User: This minibinder is modelled against an ACT domain-containing protein from Rhodospirillaceae. How does the starting design sit?

Target: MVLLEASTRRGFHEAVHDIAEAINAAGGWVVTHQFFSNRLASIAFELPARELAAFAAALGDLGVTLHQPVPDRGTEATEIAVQLSITFVQDGPDIRRDVPAFG

Starting design: SKELIRELKNMANEAFKIYVLLRKALEEAEEGDREEIEELIERVEFIMAILRQLIKAEREIVRREEQQ

Folding the sequences together gives this model.
């Protein structure tokens, strides 16, 4: 299980859709999800471990900023479980909304 | 078979993308349309749940075959 945290200023539905397409492109699939009032999404998915680094780069290209580096899984074909928590920032750059993100 | 697992995953991915589009439509919907969109969301959530169970079951079949 890999736990990832991210944030984006993109709209909720557009960003989640693009993330789902990036998961598909990496050979993965979405297992479950939880959406909290368009301010927080949690997506549980699986993908081949070797694709994790490229997936992380794709998130950056989509305007989704990861808060932690991802592990390099080399050439492992084994599917790994990932839980991605995304905060959707709607206010100015120096104002944060405190949203509980436990799950 | 591994081919069936791949097809089920593709179906699950498409269902999830449809679910996201329905959530967007619900947010933009007028009051008269909301109940119909909510029903579609429930149907897609049910399809996603079924696909998860089918993937789980087929993975077990493949795992056992590879152990033989």
């Amino acid at each position: 299980m890999v736990l990832l945290e991210a944030s984006t200023r993109r709209g909720f539905h557009e960003a989640v859709h693009d993330i789902a397409e990036a998961i598909n492109a990496a050979g993965g699939w979405v297992v479950t999800h939880q959406f909290f009032s368009n301010r927080l999404a949690s997506i549980a998915f699986e993908l081949p471990a070797r694709e994790l680094a490229a997936f992380a780069a794709a998130l950056g290209d989509l305007g989704v900023t990861l808060h932690q580096p991802v592990p390099d899984r080399g050439t492992e074909a084994t599917e790994i479980a990932v839980q991605l928590s995304i905060t959707f920032v709607q206010d100015g750059p120096d104002i944060r909304r405190d949203v509980p993100a436990f799950g | 078979s591994k081919e069936l697992i791949r097809e089920l995953k593709n179906m699950a991915n498409e269902a999830f993308k449809i679910y996201v589009l329905l959530r967007k439509a619900l947010e933009e919907a007028e009051e008269g349309d909301r109940e119909e969109i909510e029903e579609l969301i429930e149907r897609v959530e049910f399809i996603m749940a079924i696909l998860r169970q089918l993937i789980k079951a087929e993975r077990e079949i493949v795992r056992r075959e590879e152990q033989q």

Reply: Its first helix lays F16 and V20 against a largely hydrophobic target patch around V16 and F35, while its N13 hydrogen-bonds to target N24 and the backbone of G28 and V30. Both binder helices contact target W29, with salt bridges to target E46 and E79 nearby. All structures and binding effects here are computed, not measured, and may be mistaken.

User: What happens with K to A at position 9, E to D at 27 and R to K at 59?

Reply: K9 lies against target W29 and pairs with E79, E27 hydrogen-bonds to target N38, and R59 pairs with target E46 and E79. The variant comes out behind in the prediction. Binder D27 and K59 preserve those polar contacts, but A9 cannot form a salt bridge, which may explain the decline.

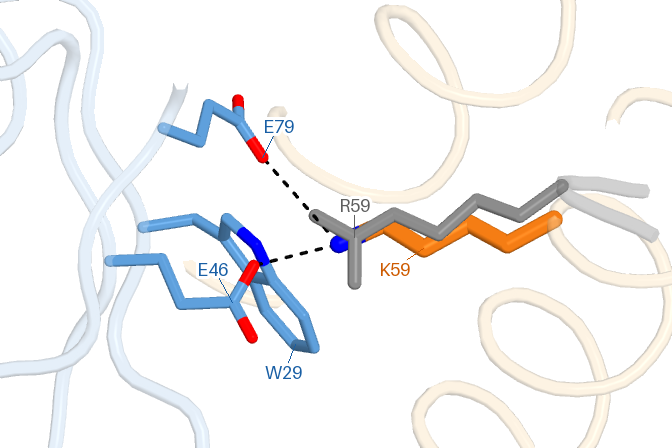
R to K at position 59 beside target W29, E46 and E79, with the old side chain gray, the new one orange and target residues blue. These views use one predicted model apiece and draw its polar contacts as dashes; the text follows the consensus of the predictions, so the two can differ.

User: What about A to E at position 12, M to V at 48 and R to D at 52?

Reply: A12 touches target W29, M48 touches target H33, and R52 rests on target W29 and V31, bonding to the latter's backbone. The calculation strongly disfavors this variant and finds no reliable binding arrangement. Placing acids beside the target's tryptophan may be costly.

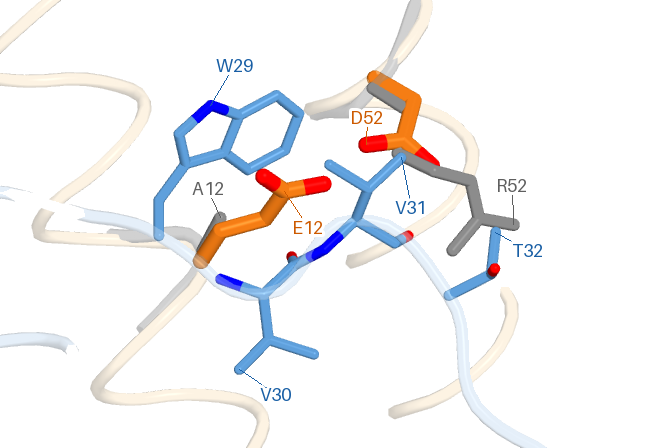
R to D at position 52 and A to E at 12, overlaid on the earlier pose, near target W29, V31 and T32.

User: And F to N at position 16 with K to A at 17?

Reply: F16 nestles among target V16, A20, V30, H33 and F35, while K17 lies along target H17 and E21. The pair is predicted to be very damaging, leaving the binder's placement uncertain. A small, polar asparagine probably cannot fill the ring's hydrophobic site.

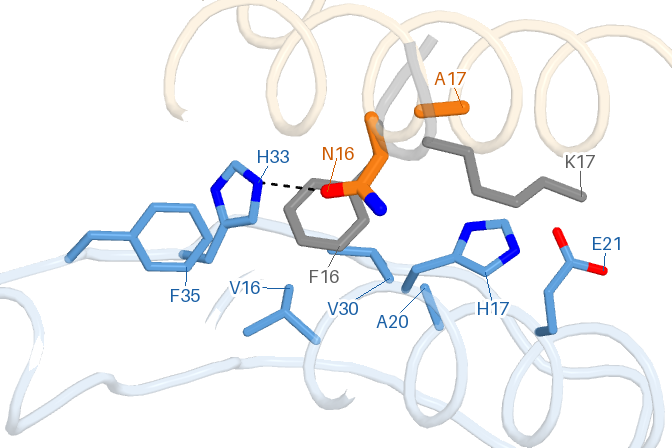
F to N at position 16 and K to A at 17, with target V16, H17, A20 and F35.

User: How about K to H at position 17 and E to S at 27?

Reply: K17 contacts target H17 and E21, and E27 bonds to target N38. These mutations are predicted to be tolerated, with no clear gain, so the working design stays. The new histidine bonds to target N24, perhaps offsetting the bond that serine loses.

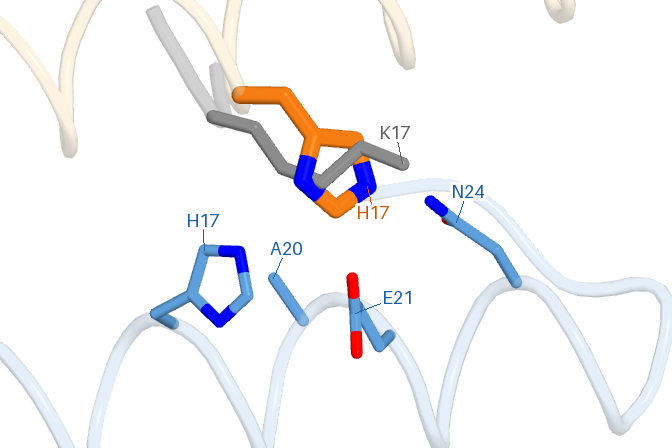
K to H at position 17, near target H17, A20, E21 and N24.

User: What of A to T at position 12, N to L at 13 and K to Y at 24?

Reply: A12 meets target W29, N13 bonds to target N24, G28 and V30, and K24 contacts target H13. The modelled interaction gets much weaker. Threonine and tyrosine retain their packing partners, but leucine cannot reproduce the asparagine's hydrogen bonds, the likeliest cause.

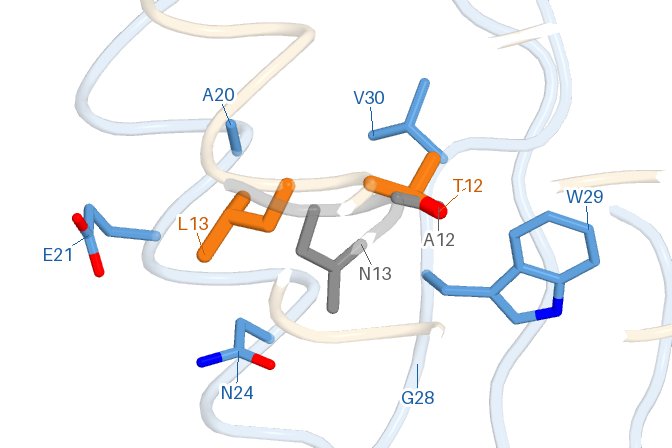
N to L at position 13 and A to T at 12, near target N24, G28, W29 and V30.

User: And N to H at position 13 with K to P at 17?

Reply: N13 supplies those same hydrogen bonds, and K17 leans on target H17 and E21. This variant falls far behind in the prediction, without a dependable docking position. Proline may distort the helix, and histidine may not fit the asparagine's site.

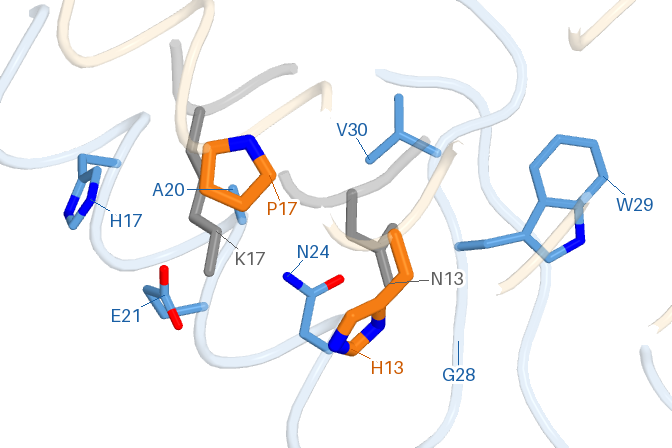
N to H at position 13 and K to P at 17, near target H17, E21, N24 and V30.

User: What does Y to S at position 19 do alongside K to S at 24?

Reply: Y19 bonds to target H33 and covers H33 and F35, while K24 touches target H13. The modelled interaction is essentially unchanged, and the working design stays. Binder S19 only grazes its neighbor, S24 still meets target H13, and binder F16 gains target I43. Neither large side chain seems essential.

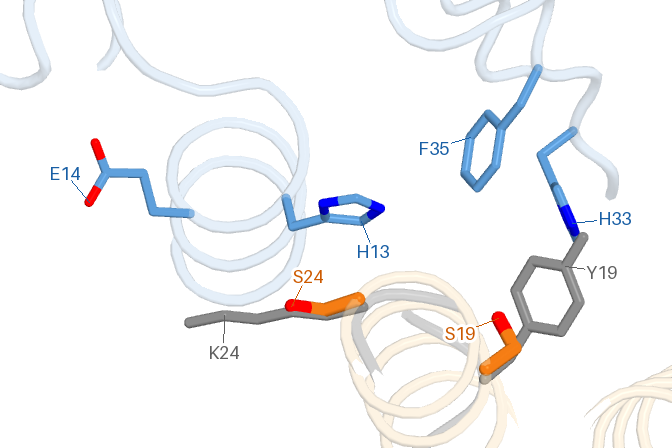
Y to S at positions 19 and K to S at 24, near target H13, H33 and F35.

User: How do Y to W at position 19 and M to N at 48 fare?

Reply: Both original residues contact target H33, with Y19 also reaching F35. The variant is heavily disfavored by the calculation. Tryptophan keeps the packing without the hydrogen bond, and asparagine makes no lasting contact. Extra bulk or added polarity beside target H33 could be responsible.

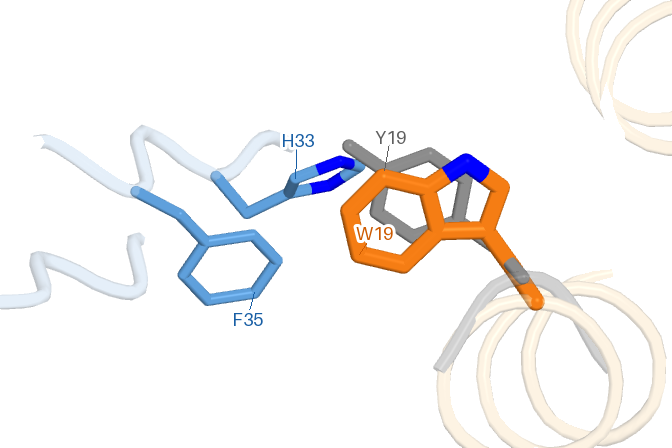
Y to W at position 19, beside target H33 and F35.

User: What about L to A at position 21 and R to D at 23?

Reply: L21 has no consistent target contact, and R23 rests on target F35. This variant comes out far ahead in the prediction and becomes the working design. Binder D23 retains that contact and adds packing and a hydrogen bond with target H13. The short carboxylate plausibly suits the histidine, although A21, still off the interface, may contribute indirectly.

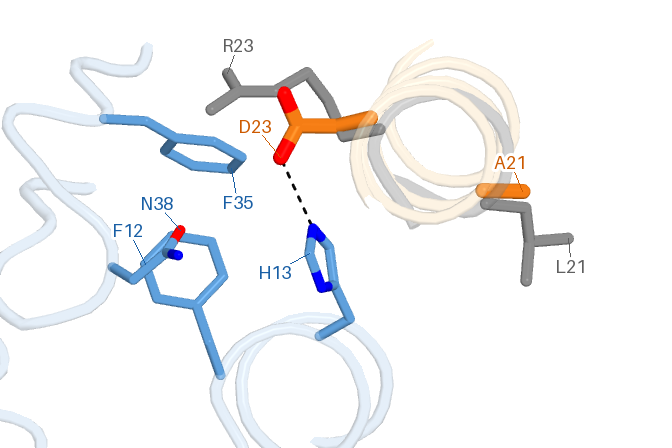
R to D at position 23 and L to A at 21, with target F12, H13, F35 and N38.

User: And E to L at position 45 with R to Q at 59?

Reply: E45 only brushes target H33, while R59 forms salt bridges with target E46 and E79. The calculation favors the pair, and both mutations carry forward. Leucine makes little contact, but glutamine hydrogen-bonds to target E79, and binder K56 now meets target W29 and pairs with E46. That rearrangement may outweigh the lost bridges.

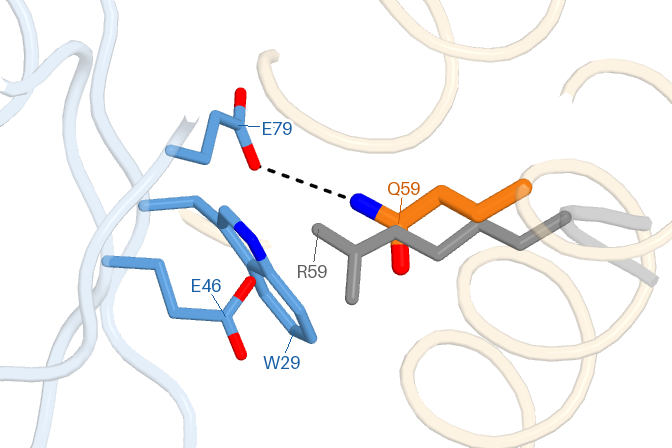
R to Q at position 59, near target W29, E46 and E79.

User: What follows from A to I at position 12, I to D at 55 and K to W at 56?

Reply: A12 grazes target W29, I55 and K56 press against it, and K56 pairs with target E46. Together the mutations are predicted to be severely damaging, and no trustworthy complex emerges. Crowding the target's tryptophan, replacing hydrophobic contact with charge and removing a salt bridge could all contribute.

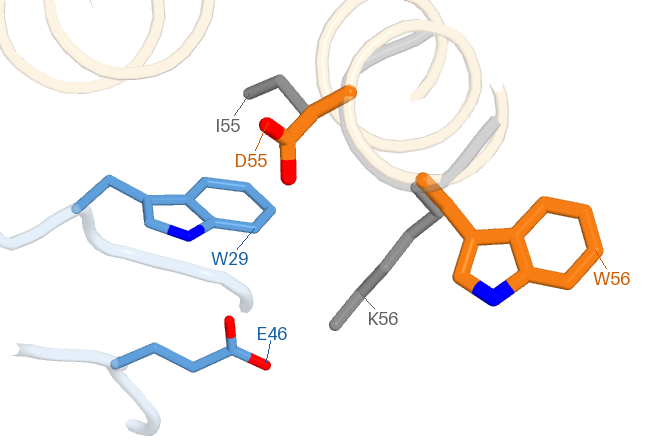
K to W at position 56 and I to D at 55, overlaid on the earlier pose, near target W29 and E46.

User: How about K to R at position 9, K to I at 17 and D to S at 23?

Reply: K9 contacts target W29 and E79. K17 touches target H17 and now pairs with E21, and D23 engages target H13 and F35. The modelled interaction becomes far weaker. Serine keeps the hydrogen bond but loses the packing, and isoleucine gives up a salt bridge. Arginine gains target E46 as binder K56 loses it. The loss of aspartate is a plausible cause, though not isolated.

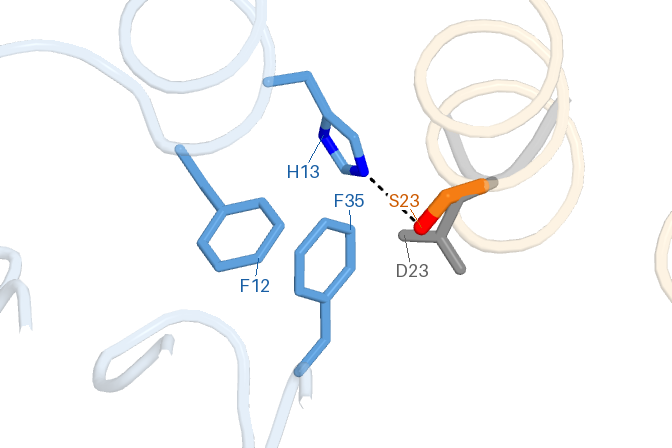
D to S at position 23, near target F12, H13 and F35.

User: And K to I at position 17, Y to T at 19 and K to R at 56?

Reply: K17 contacts target H17 and E21, Y19 contacts target H33 and F35, and K56 contacts target W29 and E46. The combination is predicted to be advantageous and becomes the working design. Isoleucine stays on target H17, threonine stays on H33, and arginine keeps both of lysine's partners. Binder F16 gains target I43 and binder M48 regains H33, so a smaller residue 19 may permit closer packing. Isoleucine alone is therefore unlikely to explain the previous decline.

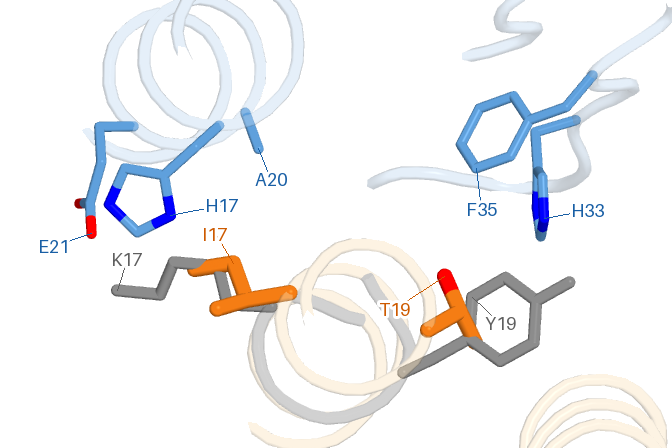
K to I at position 17 and Y to T at 19, near target H17, E21, H33 and F35.

User: What about D to G at position 23 with R to K at 56?

Reply: D23 contacts target H13 and F35 and now pairs with R97, while R56 meets target W29 and E46. The prediction puts this variant far behind. Glycine scarcely reaches the target and may loosen the helix. Lysine loses target W29 but keeps its salt bridge, and it served in earlier working designs, so glycine is the stronger suspect.

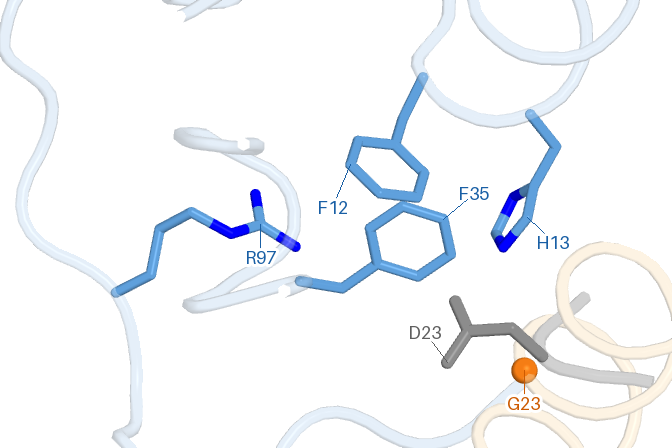
D to G at position 23, near target F12, H13, F35 and R97.

User: And T to F at position 19 with A to E at 49?

Reply: T19 touches target H33, and A49 touches target F102. The calculation finds little difference, so neither mutation is kept. Phenylalanine adds target F35, but glutamate makes no stable contact and binder F16 loses target I43. These changes may cancel out.

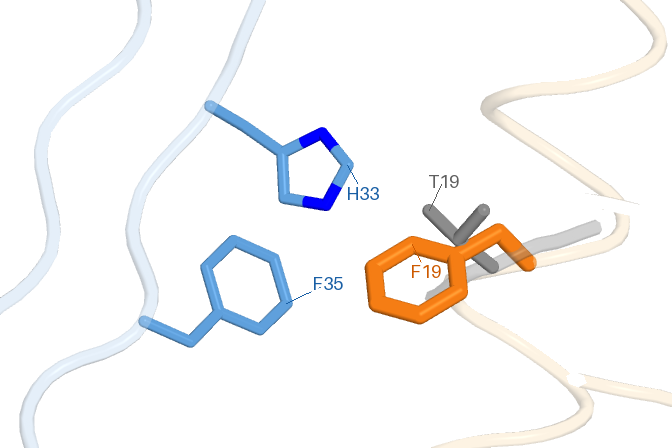
T to F at position 19, beside target H33 and F35.

User: What happens with F to Y at position 16 and I to L at 17?

Reply: F16 fills the site that includes target F35 and I43, and I17 rests on target H17. This variant is strongly disfavored by the calculation. Leucine keeps its contact, but tyrosine loses target F35 and I43, suggesting that its hydroxyl fits poorly in this hydrophobic space.

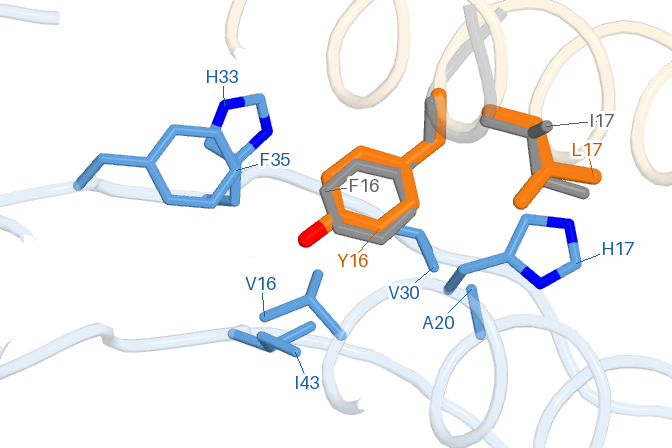
F to Y at position 16 and I to L at 17, with target H17, H33, F35 and I43.

User: How about K to E at position 9, F to M at 16 and F to W at 46?

Reply: K9 contacts target W29 and E79, F16 occupies the hydrophobic site, and F46 skims target F102. The modelled interaction gets weaker. Glutamate brings like charge near target E79, methionine misses target V16 and F35, and tryptophan has no persistent contact. Repulsion and poorer filling probably both matter.

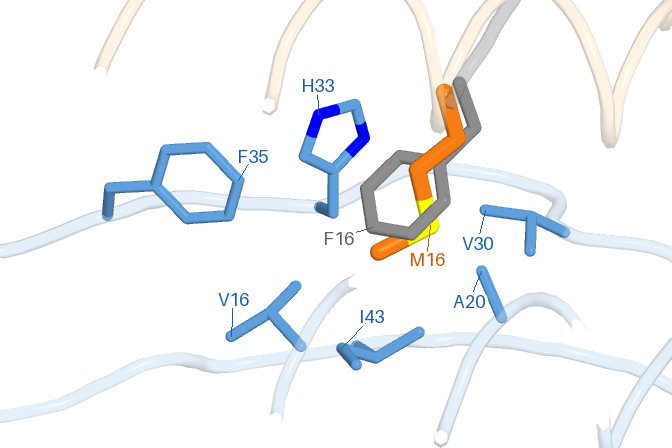
F to M at position 16, among target V16, A20, V30, H33, F35 and I43.

User: Which design is best overall, and what does this target want?

Reply: The working design comes out far ahead of the start in the prediction, with a confidently modelled interface. It carries I17, T19, A21, D23, L45, R56 and Q59.

Final design: SKELIRELKNMANEAFIITVALDKALEEAEEGDREEIEELIERVLFIMAILRQLIRAEQEIVRREEQQ

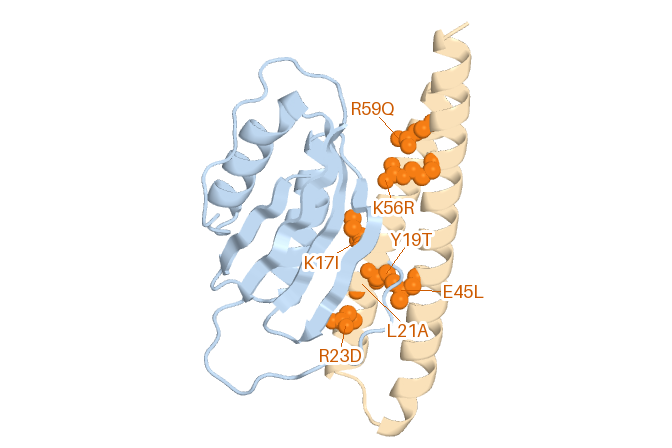
The whole final complex, with the target pale blue, the binder pale orange and side chains that differ from the start as orange spheres.

The predictions favor phenylalanine at binder position 16, with V20 alongside, on the hydrophobic patch around target V16 and F35. They favor asparagine at 13 for hydrogen bonds to target N24 and the nearby backbone, and aspartate at 23 for target H13 and R97. Around target W29, they favor hydrophobic packing from binder I55 and long basic side chains at 9, 52 and 56, with 9 and 56 reaching target E79 and E46. Binder L45 and A49 add nonpolar contact with target F102.

Positions 17, 19, 24 and 27 appear more flexible. The predictions argue against acids near target W29 and E79, polar groups at 16, replacing N13 or D23, and proline or glycine within the first helix. Because every variant combines mutations, these individual preferences remain inferences.